Worked Substitutions on a Two-Helix Binder for an FHA Domain

The most distinctive residue of this site is an arginine. It stands in a loop of the FHA domain-containing protein from Deltaproteobacteria bacterium, with a second arginine nearby and a nonpolar patch of valine, alanine, methionine and proline around it. A binder must therefore answer positive charge and greasy surface side by side. FHA domains are best known for recognizing phosphothreonine. Every structure and every binding effect described here is computed; none has been measured.

Target: MRFRLRNFTDKNLYPLTGLLKQIGRGMDCDIVIADPAVSRLHARLEKSGEGWVIVDLESRNGTKVNGESVREKILNPGDVIQIGGTSLKFEIDDQAEDPGESTRAGQNQAETPGVFSRLFPRKNKK

Starting binder: SDAYREAIRYLLRVFRRRRNNFRLLLKYDKARGGEDAREDIEESKRAIEIYERGIAYLERALQ

Co-folded model of the target and the binder:
Amino acid sequence: MRFRLRNFTDKNLYPLTGLLKQIGRGMDCDIVIADPAVSRLHARLEKSGEGWVIVDLESRNGTKVNGESVREKILNPGDVIQIGGTSLKFEIDDQAEDPGESTRAGQNQAETPGVFSRLFPRKNKK
Amino acid sequence: SDAYREAIRYLLRVFRRRRNNFRLLLKYDKARGGEDAREDIEESKRAIEIYERGIAYLERALQ
């Protein structure tokens, strides 16, 4: 079963693939949030069995799930994660199970370029 | 090939989105100002430069 995050504000979708996704405003994160109230390295999503766990990384403003502050929580479909002023819905990603019946236009998909960021080395040497 | 070009177009969407994210963060951090925004401003400037360079490279690959 596949999962994703949905940003409530900009409608961006973040498919959760692999074993680990870092979330924050920093450029090294897999999921980058353009929110000044989000820490550079705010939280981490870790795959655990068939599901995912969110772990707050001692962020300045904390991480909430369904309105409650957490340090670590096993996510359930429909859970709402709040970091800074940004809300993200954890949901089942059924895009891969139903590819042929409908053509979806205008759907935004924002995937994490964590692996891809290593294809373009940084030039900041100073 | 079509698969190669589609991969490049996907990367362009991601890089442009990230560049725009850091342009927004830079705007917010400059408005906040002061000593405590300085590191955030510099990180956002560096990120914009890296993604703009990546975008230019990927756009040329589609030509």

The distinctive arginine is R25 of the target, and its neighbor is R40. The binder is a minibinder of 63 residues that meets them with two helices. From helix 1, L25 lies against R25, A34 and D35, F22 covers G26, M27 and V32, and R17 and R18 hydrogen-bond to the target's backbone. From helix 2, the acids E39, D40 and E43 face the arginines. This design is the first parent; each candidate is compared with the parent of the moment.

The first candidate carries L25→F/E39→Q. In the parent, L25 of helix 1 touches R25, A34 and D35 of the target, while E39 of helix 2 forms a salt bridge with R40 and a hydrogen bond to it through its own backbone. With L25→F/E39→Q introduced, the predicted affinity of the binder for the target falls sharply, and the parent stays. F25 keeps the old contacts and adds P36, but Q39 hardly meets R40, and R17 loses N12 and A110 as the pose shifts. Glutamine has no charge to offer R40, which may contribute, though the pair cannot be separated.

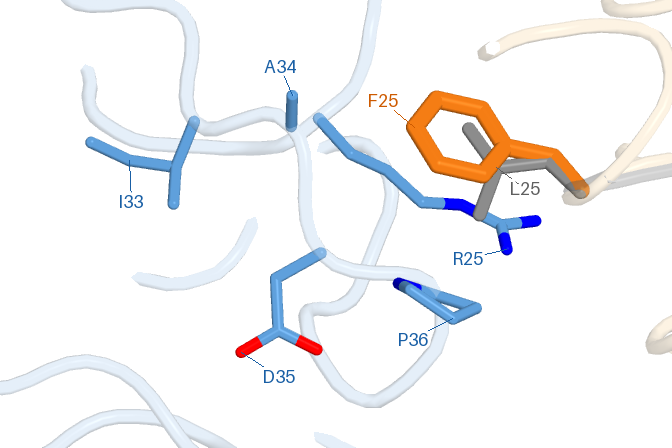
Close-up of L25→F, with the old side chain in gray, the new one in orange and the target's R25, I33, A34, D35 and P36 in blue; the old binder is laid onto the new pose. Throughout, dashed lines are the polar contacts of just the one model drawn; the text follows the consensus of the predictions, so the two can differ.

The next candidate carries L25→Y alone, at the same helix 1 position against R25, A34 and D35. Applied to the parent, L25→Y strongly disfavors binding in the prediction, and the parent is kept. The model does not settle on a reliable placement for Y25, so no new contacts can be read. Tyrosine is bulkier than leucine and carries a hydroxyl, and this spot may have no room for it.

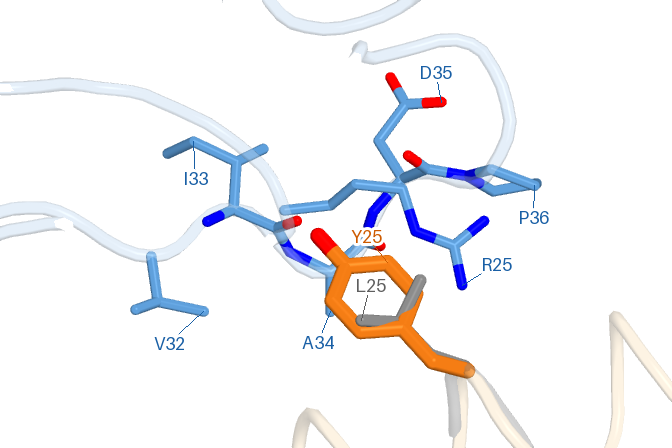
Close-up of L25→Y, the variant laid onto the earlier design's pose, with R25, V32, I33, A34, D35 and P36 of the target.

Y28→I comes next. Y28 sits one turn further along helix 1, where its ring rests on P36 of the target. It would seem that Y28→I leaves predicted affinity for the target much lower, so the parent does not change. The placement of I28 is too uncertain to interpret. One possibility is that, in this parent, isoleucine does not replace the contact between the aromatic ring and the proline.

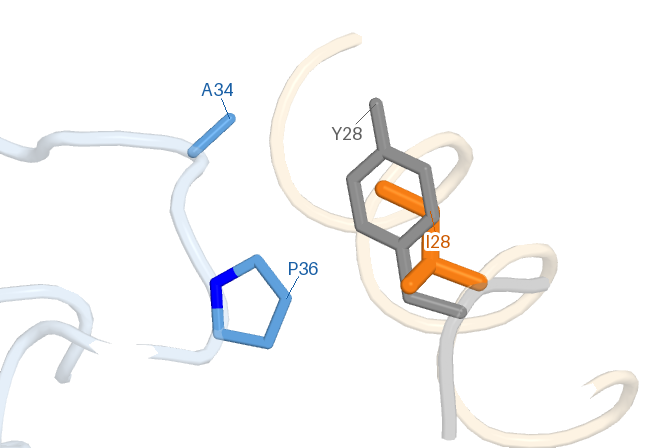
Close-up of Y28→I, with A34 and P36 of the target.

The following candidate carries R18→F/I50→S. R18, in helix 1, hydrogen-bonds to the backbone of C29 and D30 and lies along V32 and P113; I50, in helix 2, only grazes M27. With R18→F/I50→S introduced, the predicted affinity falls steeply, and the parent remains. Neither new side chain is placed dependably. Phenylalanine cannot make the hydrogen bonds that R18 made, a likely part of the loss, although I50→S may share in it.

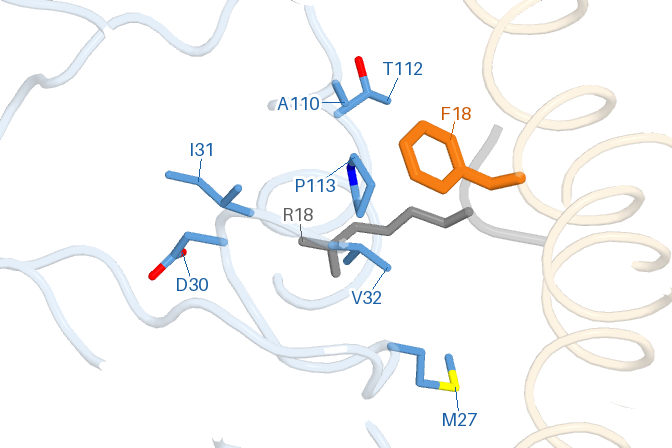
Close-up of R18→F, with M27, D30, I31, V32, A110, T112 and P113 of the target.

Next is Y10→K/R53→D. Y10, near the start of helix 1, hydrogen-bonds to E111 of the target and rests against it, while R53 of helix 2 has no steady contact with the target. Applied to the parent, Y10→K/R53→D is close to binding-neutral by prediction, and the parent is retained. The pose shifts, and neither K10 nor D53 holds a lasting contact. The inference is that the link between Y10 and E111 contributes little here.

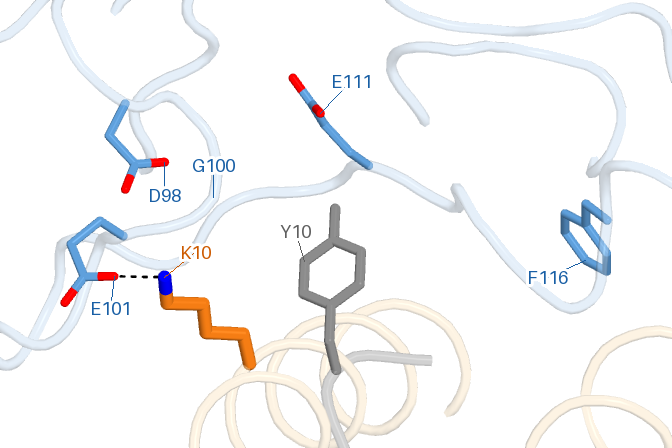
Close-up of Y10→K, with D98, G100, E101, E111 and F116 of the target.

D40→R/E43→D changes two acids of helix 2. D40 forms salt bridges with both R25 and R40; E43 forms one with R40 and hydrogen-bonds to the backbone of M27. It would seem that D40→R/E43→D leaves predicted affinity far lower, and the parent stands. The model gives no trustworthy position for either new residue. R40 of the binder would bring positive charge toward the target's two arginines, which probably repels them; how much the shorter D43 adds is unknown.

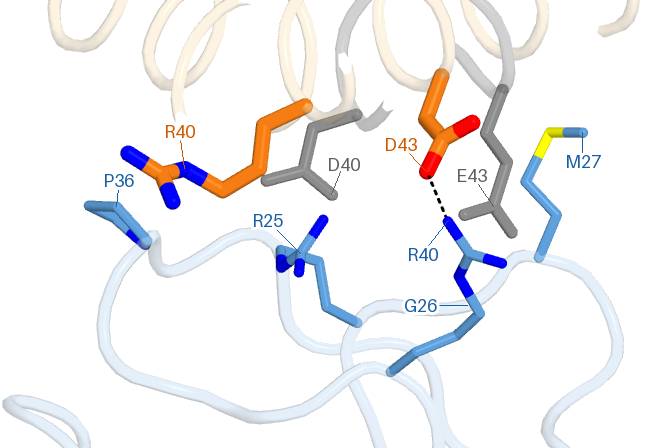
Close-up of D40→R/E43→D, with R25, G26, M27, P36 and R40 of the target.

R17→S/R18→V replaces two neighboring arginines of helix 1. R17 touches N12 and A110 and hydrogen-bonds to the backbone of Q109; R18 hydrogen-bonds to the backbone of C29 and D30 and lies along V32 and P113. With R17→S/R18→V introduced, the predicted affinity drops by a wide margin, so the parent is unchanged. The new side chains cannot be located with confidence. Serine is much shorter than arginine and valine cannot hydrogen-bond through its side chain, so the backbone contacts are probably lost, but the two effects are not separated.

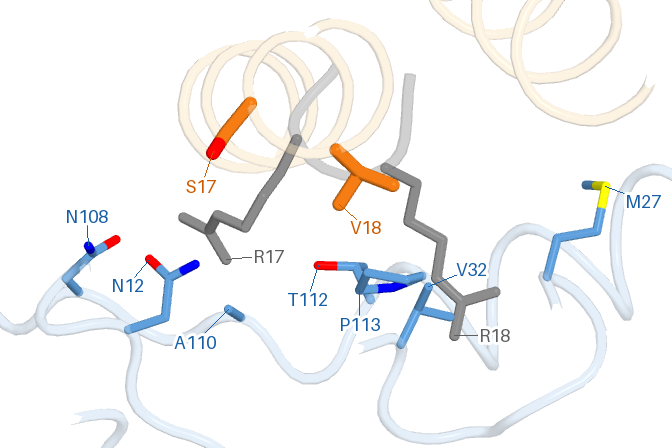
Close-up of R17→S/R18→V, with N12, M27, V32, N108, A110, T112 and P113 of the target.

E39→R/Y51→K returns to helix 2. E39 has its salt bridge and backbone hydrogen bond with R40 of the target, and Y51 makes only slight contact with M27. Applied to the parent, E39→R/Y51→K is predicted to be roughly binding-neutral, and the parent is not replaced. R39 and K51 hold no steady contact, and Y10 leaves E111 while D29 loses its salt bridge with R25. In the shifted pose, however, R17 hydrogen-bonds to the backbone of L13 and lies against Y14, gains that may offset the losses.

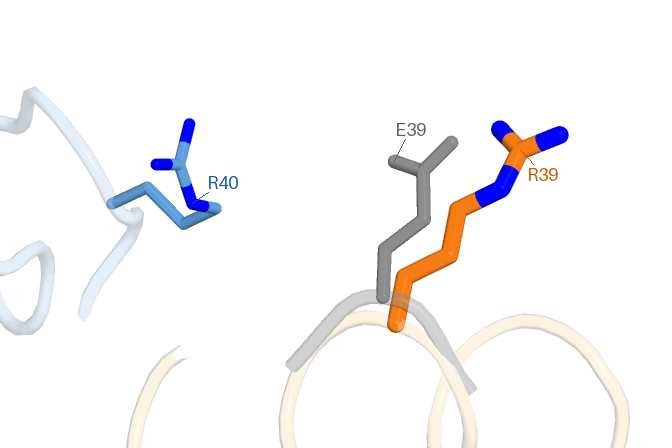
Close-up of E39→R, with R40 of the target.

The next candidate carries R18→Q/Y51→H. R18 still has its hydrogen bonds to the backbone of C29 and D30 and its contacts with V32 and P113, and Y51 still only brushes M27. It would seem that R18→Q/Y51→H leaves predicted affinity lower, plainly though not drastically, and the parent stays. Q18 keeps V32 but none of the hydrogen bonds, H51 finds no lasting partner, and E39 loses its salt bridge with R40. The missing hydrogen bonds at position 18 are a reasonable explanation, though not an isolated one.

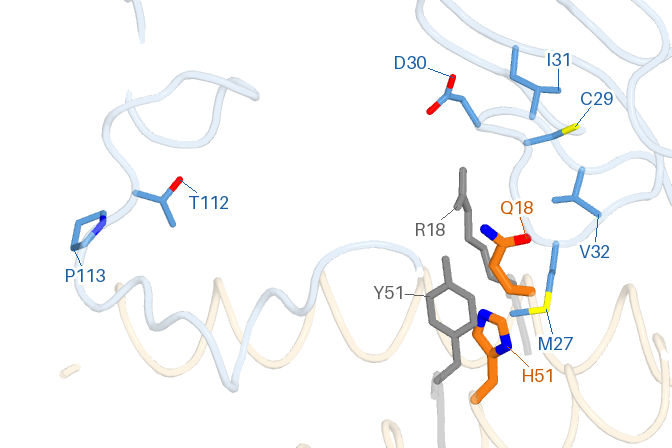
Close-up of R18→Q, from the candidate R18→Q/Y51→H, with M27, C29, D30, I31, V32, T112 and P113 of the target.

N21→A is a single substitution in the middle of helix 1, where N21 rests against A34 of the target. With N21→A introduced, the predicted affinity rises, and this candidate becomes the parent. A21 only skims V32 and A34; the pose shifts, V14 reaches T112, Y10 moves from E111 to Q109 and A110, and R17 leaves A110. A small nonpolar side chain probably suits these nonpolar neighbors better than a polar amide does.

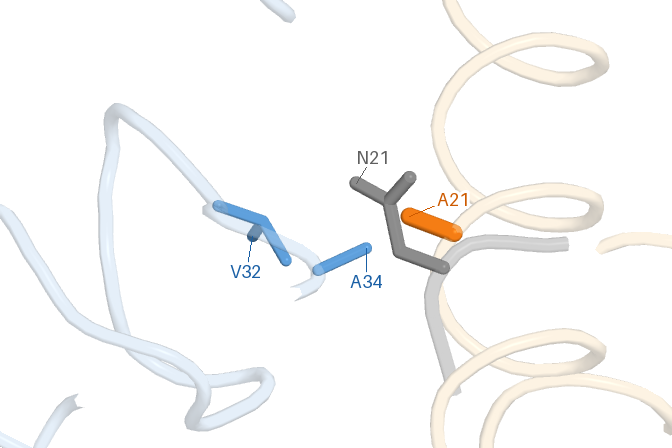
Close-up of N21→A, with V32 and A34 of the target.

Y10→H/F22→N is built on that new parent. Y10 now touches Q109 and A110, and F22, also in helix 1, lies over G26, M27 and V32. Applied to the parent, Y10→H/F22→N is predicted to disfavor binding strongly, and the parent is kept. Neither new side chain has a dependable placement. Asparagine is smaller and polar, a poor replacement for a phenyl ring over M27 and V32, and this may be the main cost, though Y10→H is not ruled out.

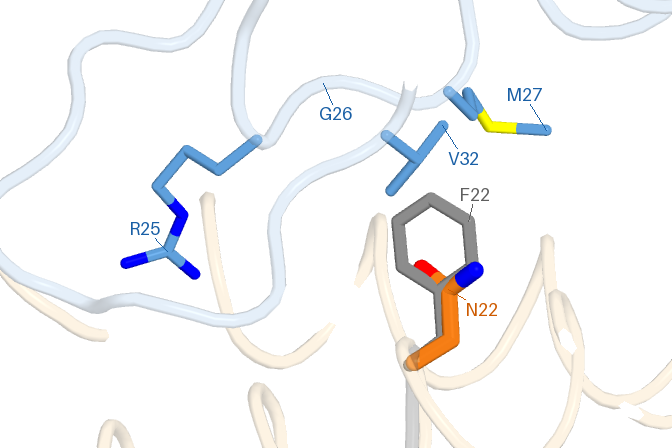
Close-up of F22→N, the variant laid onto the earlier design's pose, with R25, G26, M27 and V32 of the target.

Y10→F tests position 10 by itself, again starting from contacts with Q109 and A110. It would seem that Y10→F leaves predicted affinity about where it was, and the parent does not change. F10 turns to E111, and V14 gives up T112. The two rings differ only by a hydroxyl, which apparently matters little in this setting.

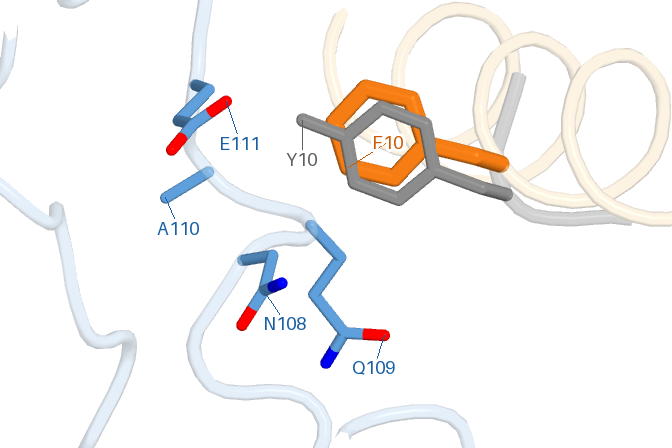
Close-up of Y10→F, with N108, Q109, A110 and E111 of the target.

The next candidate carries R18→N/Y57→E. In the current parent, R18 hydrogen-bonds to the backbone of M27, C29 and D30 and forms a salt bridge with E111, while Y57 of helix 2 has no steady contact with the target. With R18→N/Y57→E introduced, the predicted affinity rises, and the pair is carried forward in a new parent. N18 keeps the hydrogen bond to the backbone of D30 and lies against V32; A21 also settles on V32 and R17 on Y14, while D29 loses R25. E57 still touches nothing. A short, neutral, polar side chain may suit a place that offers both backbone and valine, but Y57→E is not tested apart.

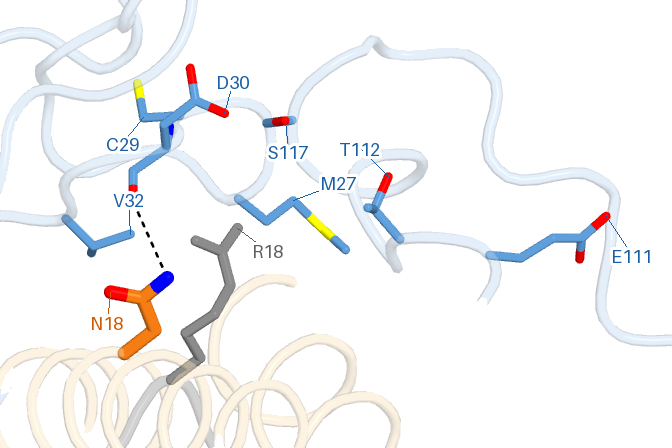
Close-up of R18→N, with M27, C29, D30, V32, E111, T112 and S117 of the target.

E39→L is a single substitution in helix 2. In this parent E39 has only a faint contact with R40. Applied to the parent, E39→L is more or less binding-neutral by prediction, and the parent stays. L39 makes no steady contact, and the shifted pose also separates E6 from the like-charged E97 of the target. With so little contact to lose at position 39, a small effect is unsurprising.

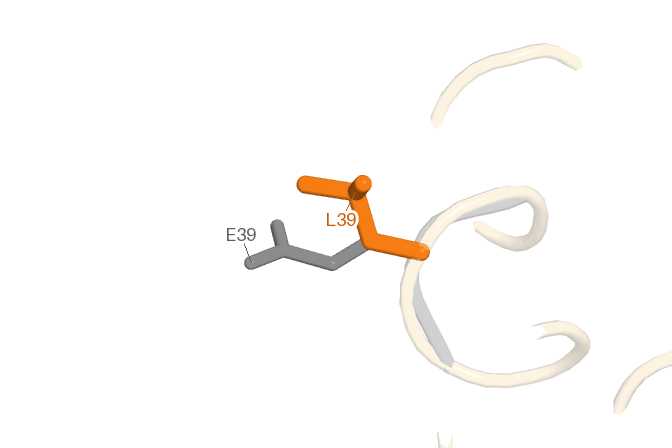
Close-up of E39→L, the old binder laid onto the new pose, with no target residue close enough to be drawn.

D2→I/L25→D pairs the beginning of helix 1 with its central leucine. D2 has no steady contact with the target, and L25 lies against R25 and A34. It would seem that D2→I/L25→D leaves predicted affinity far lower, and the parent remains. Neither new residue is modelled reliably. Aspartate could in principle attract R25, but it is a poor substitute for leucine's nonpolar contact with A34, the likelier source of the loss.

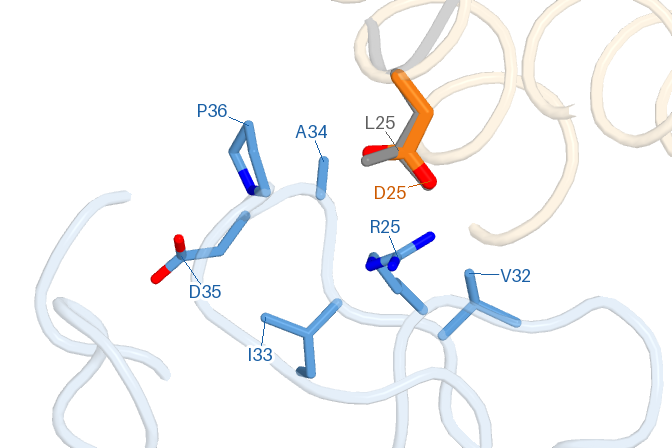
Close-up of L25→D, the variant laid onto the earlier design's pose, with R25, V32, I33, A34, D35 and P36 of the target.

F15→V/L25→F alters two nonpolar residues of helix 1. F15 rests on F116 of the target, and L25 on R25 and A34. With F15→V/L25→F introduced, the predicted affinity falls heavily, so the parent is unchanged. V15 touches F116 and F120, F25 reaches R25, A34, D35 and P36, and D29 regains its salt bridge with R25. Yet R17 loses its hydrogen bond to the backbone of L13, and N18 its own to D30. Those losses may outweigh the added contacts, and the share of each substitution is unknown.

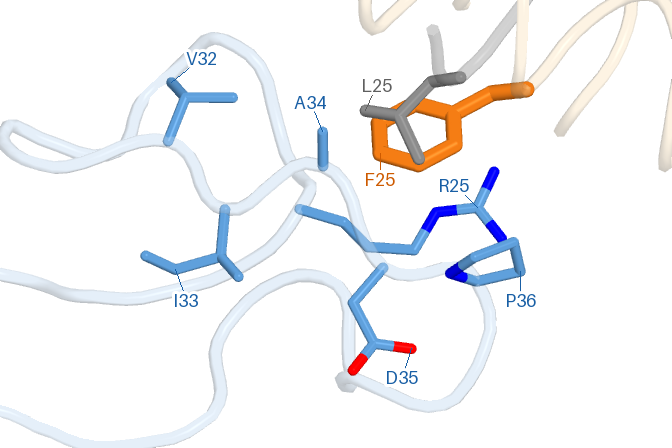
Close-up of L25→F, from the candidate F15→V/L25→F, with R25, V32, I33, A34, D35 and P36 of the target.

Y10→L/R17→L follows, also in helix 1. Y10 has slight contact with P15 and T17 in this parent, and R17 touches N12 and Y14 and hydrogen-bonds to the backbone of L13. Applied to the parent, Y10→L/R17→L strongly disfavors binding in the prediction, and the parent is retained. L10 lies against P15, and L17 keeps N12 and Y14 but not the hydrogen bond, which a leucine side chain cannot make. That loss is the likeliest reason, though Y10→L could contribute.

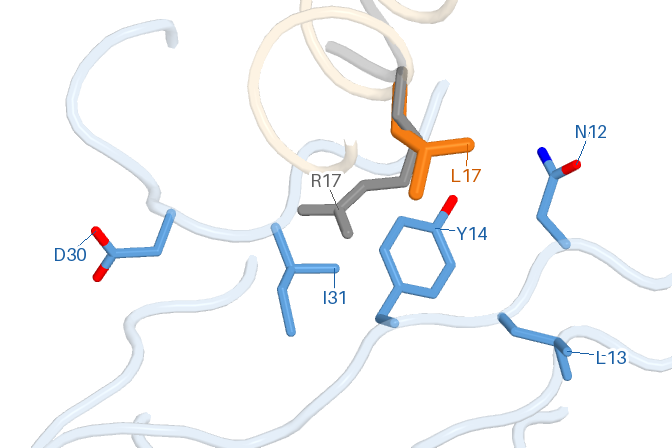
Close-up of R17→L, with N12, L13, Y14, D30 and I31 of the target.

Y10→F/Y28→I combines two substitutions met earlier, now in a changed parent. Y10 has its slight contact with P15 and T17, and Y28 rests on P36. It would seem that Y10→F/Y28→I leaves predicted affinity higher, and the candidate becomes the parent. F10 settles against P15 and A110, I28 keeps P36, and E6 moves away from E97. Two nonpolar side chains on nonpolar surface make a plausible reason, but the contacts do not explain why Y28→I, alone in the starting design, is so costly.

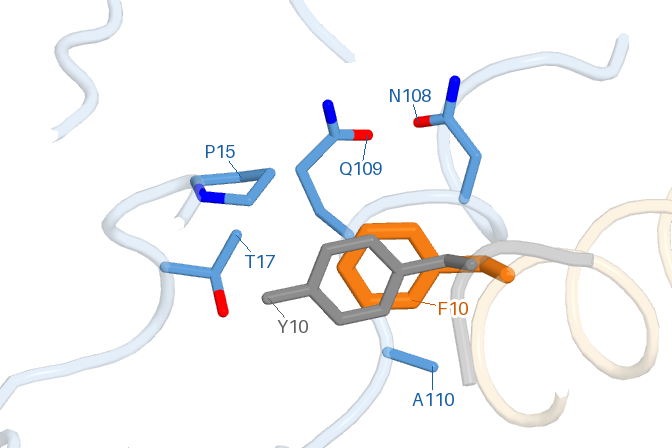
Close-up of Y10→F, from the candidate Y10→F/Y28→I, with P15, T17, N108, Q109 and A110 of the target.

D2→E/E49→R changes one residue in each helix, D2 in helix 1 and E49 in helix 2, neither with a steady contact on the target. With D2→E/E49→R introduced, the predicted affinity holds nearly steady, and the parent stays. E2 and R49 make no steady contact either, which fits the small effect.

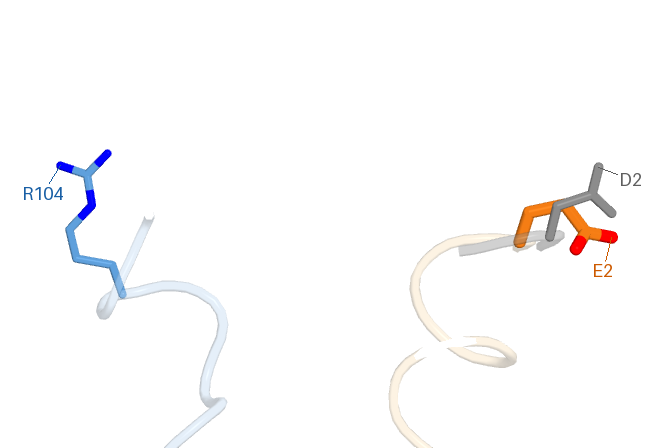
Close-up of D2→E, with R104 of the target.

The best design is therefore the parent that carries N21→A, R18→N/Y57→E and Y10→F/Y28→I. Its predicted affinity is far higher than that of the starting binder.

Final binder: SDAYREAIRFLLRVFRRNRNAFRLLLKIDKARGGEDAREDIEESKRAIEIYERGIAELERALQ

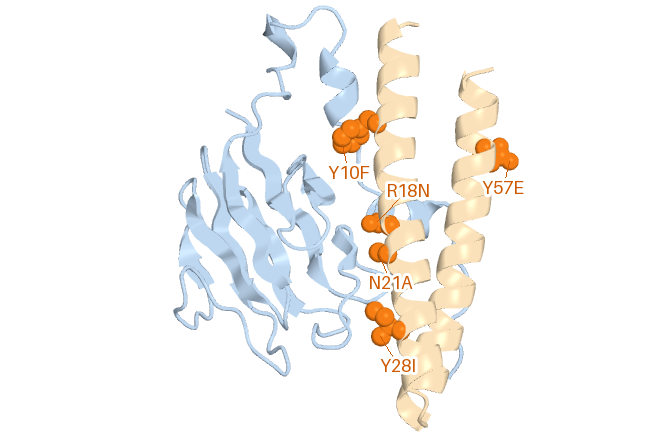
The whole final complex, with the target in pale blue, the binder in pale orange and the side chains that differ from the start as orange spheres.

What this target wants from a binder, as far as the predictions show, is a nonpolar helix face edged with a few well-placed polar and charged groups. At position 25 they favor leucine: tyrosine alone is costly, and phenylalanine and aspartate fare badly in every pairing tried. At position 22 they favor keeping phenylalanine over G26, M27 and V32, although asparagine was tried only beside Y10→H. At position 21 they favor a small nonpolar residue, the clearest single gain.

Position 18 needs a side chain that can hydrogen-bond to the loop backbone around D30 while lying against V32. Asparagine does this in the best design; phenylalanine, valine and glutamine accompany losses, always with a partner. Position 17 appears to need arginine for its reach to the target's backbone, since serine and leucine both coincide with large losses, again in pairs. Positions 10 and 28 favor phenylalanine and isoleucine together in the final setting, but isoleucine at 28 depends on its surroundings.

On helix 2, the predictions favor keeping acids at positions 40 and 43 to face R25 and R40, with the caution that the two were changed only together. Position 39 is more forgiving: leucine alone changes little. The things to avoid are added positive charge facing the two arginines, polar or bulkier replacements for L25, and the loss of hydrogen bonds to the target's backbone. More contacts alone are no guarantee, as phenylalanine at position 25 shows.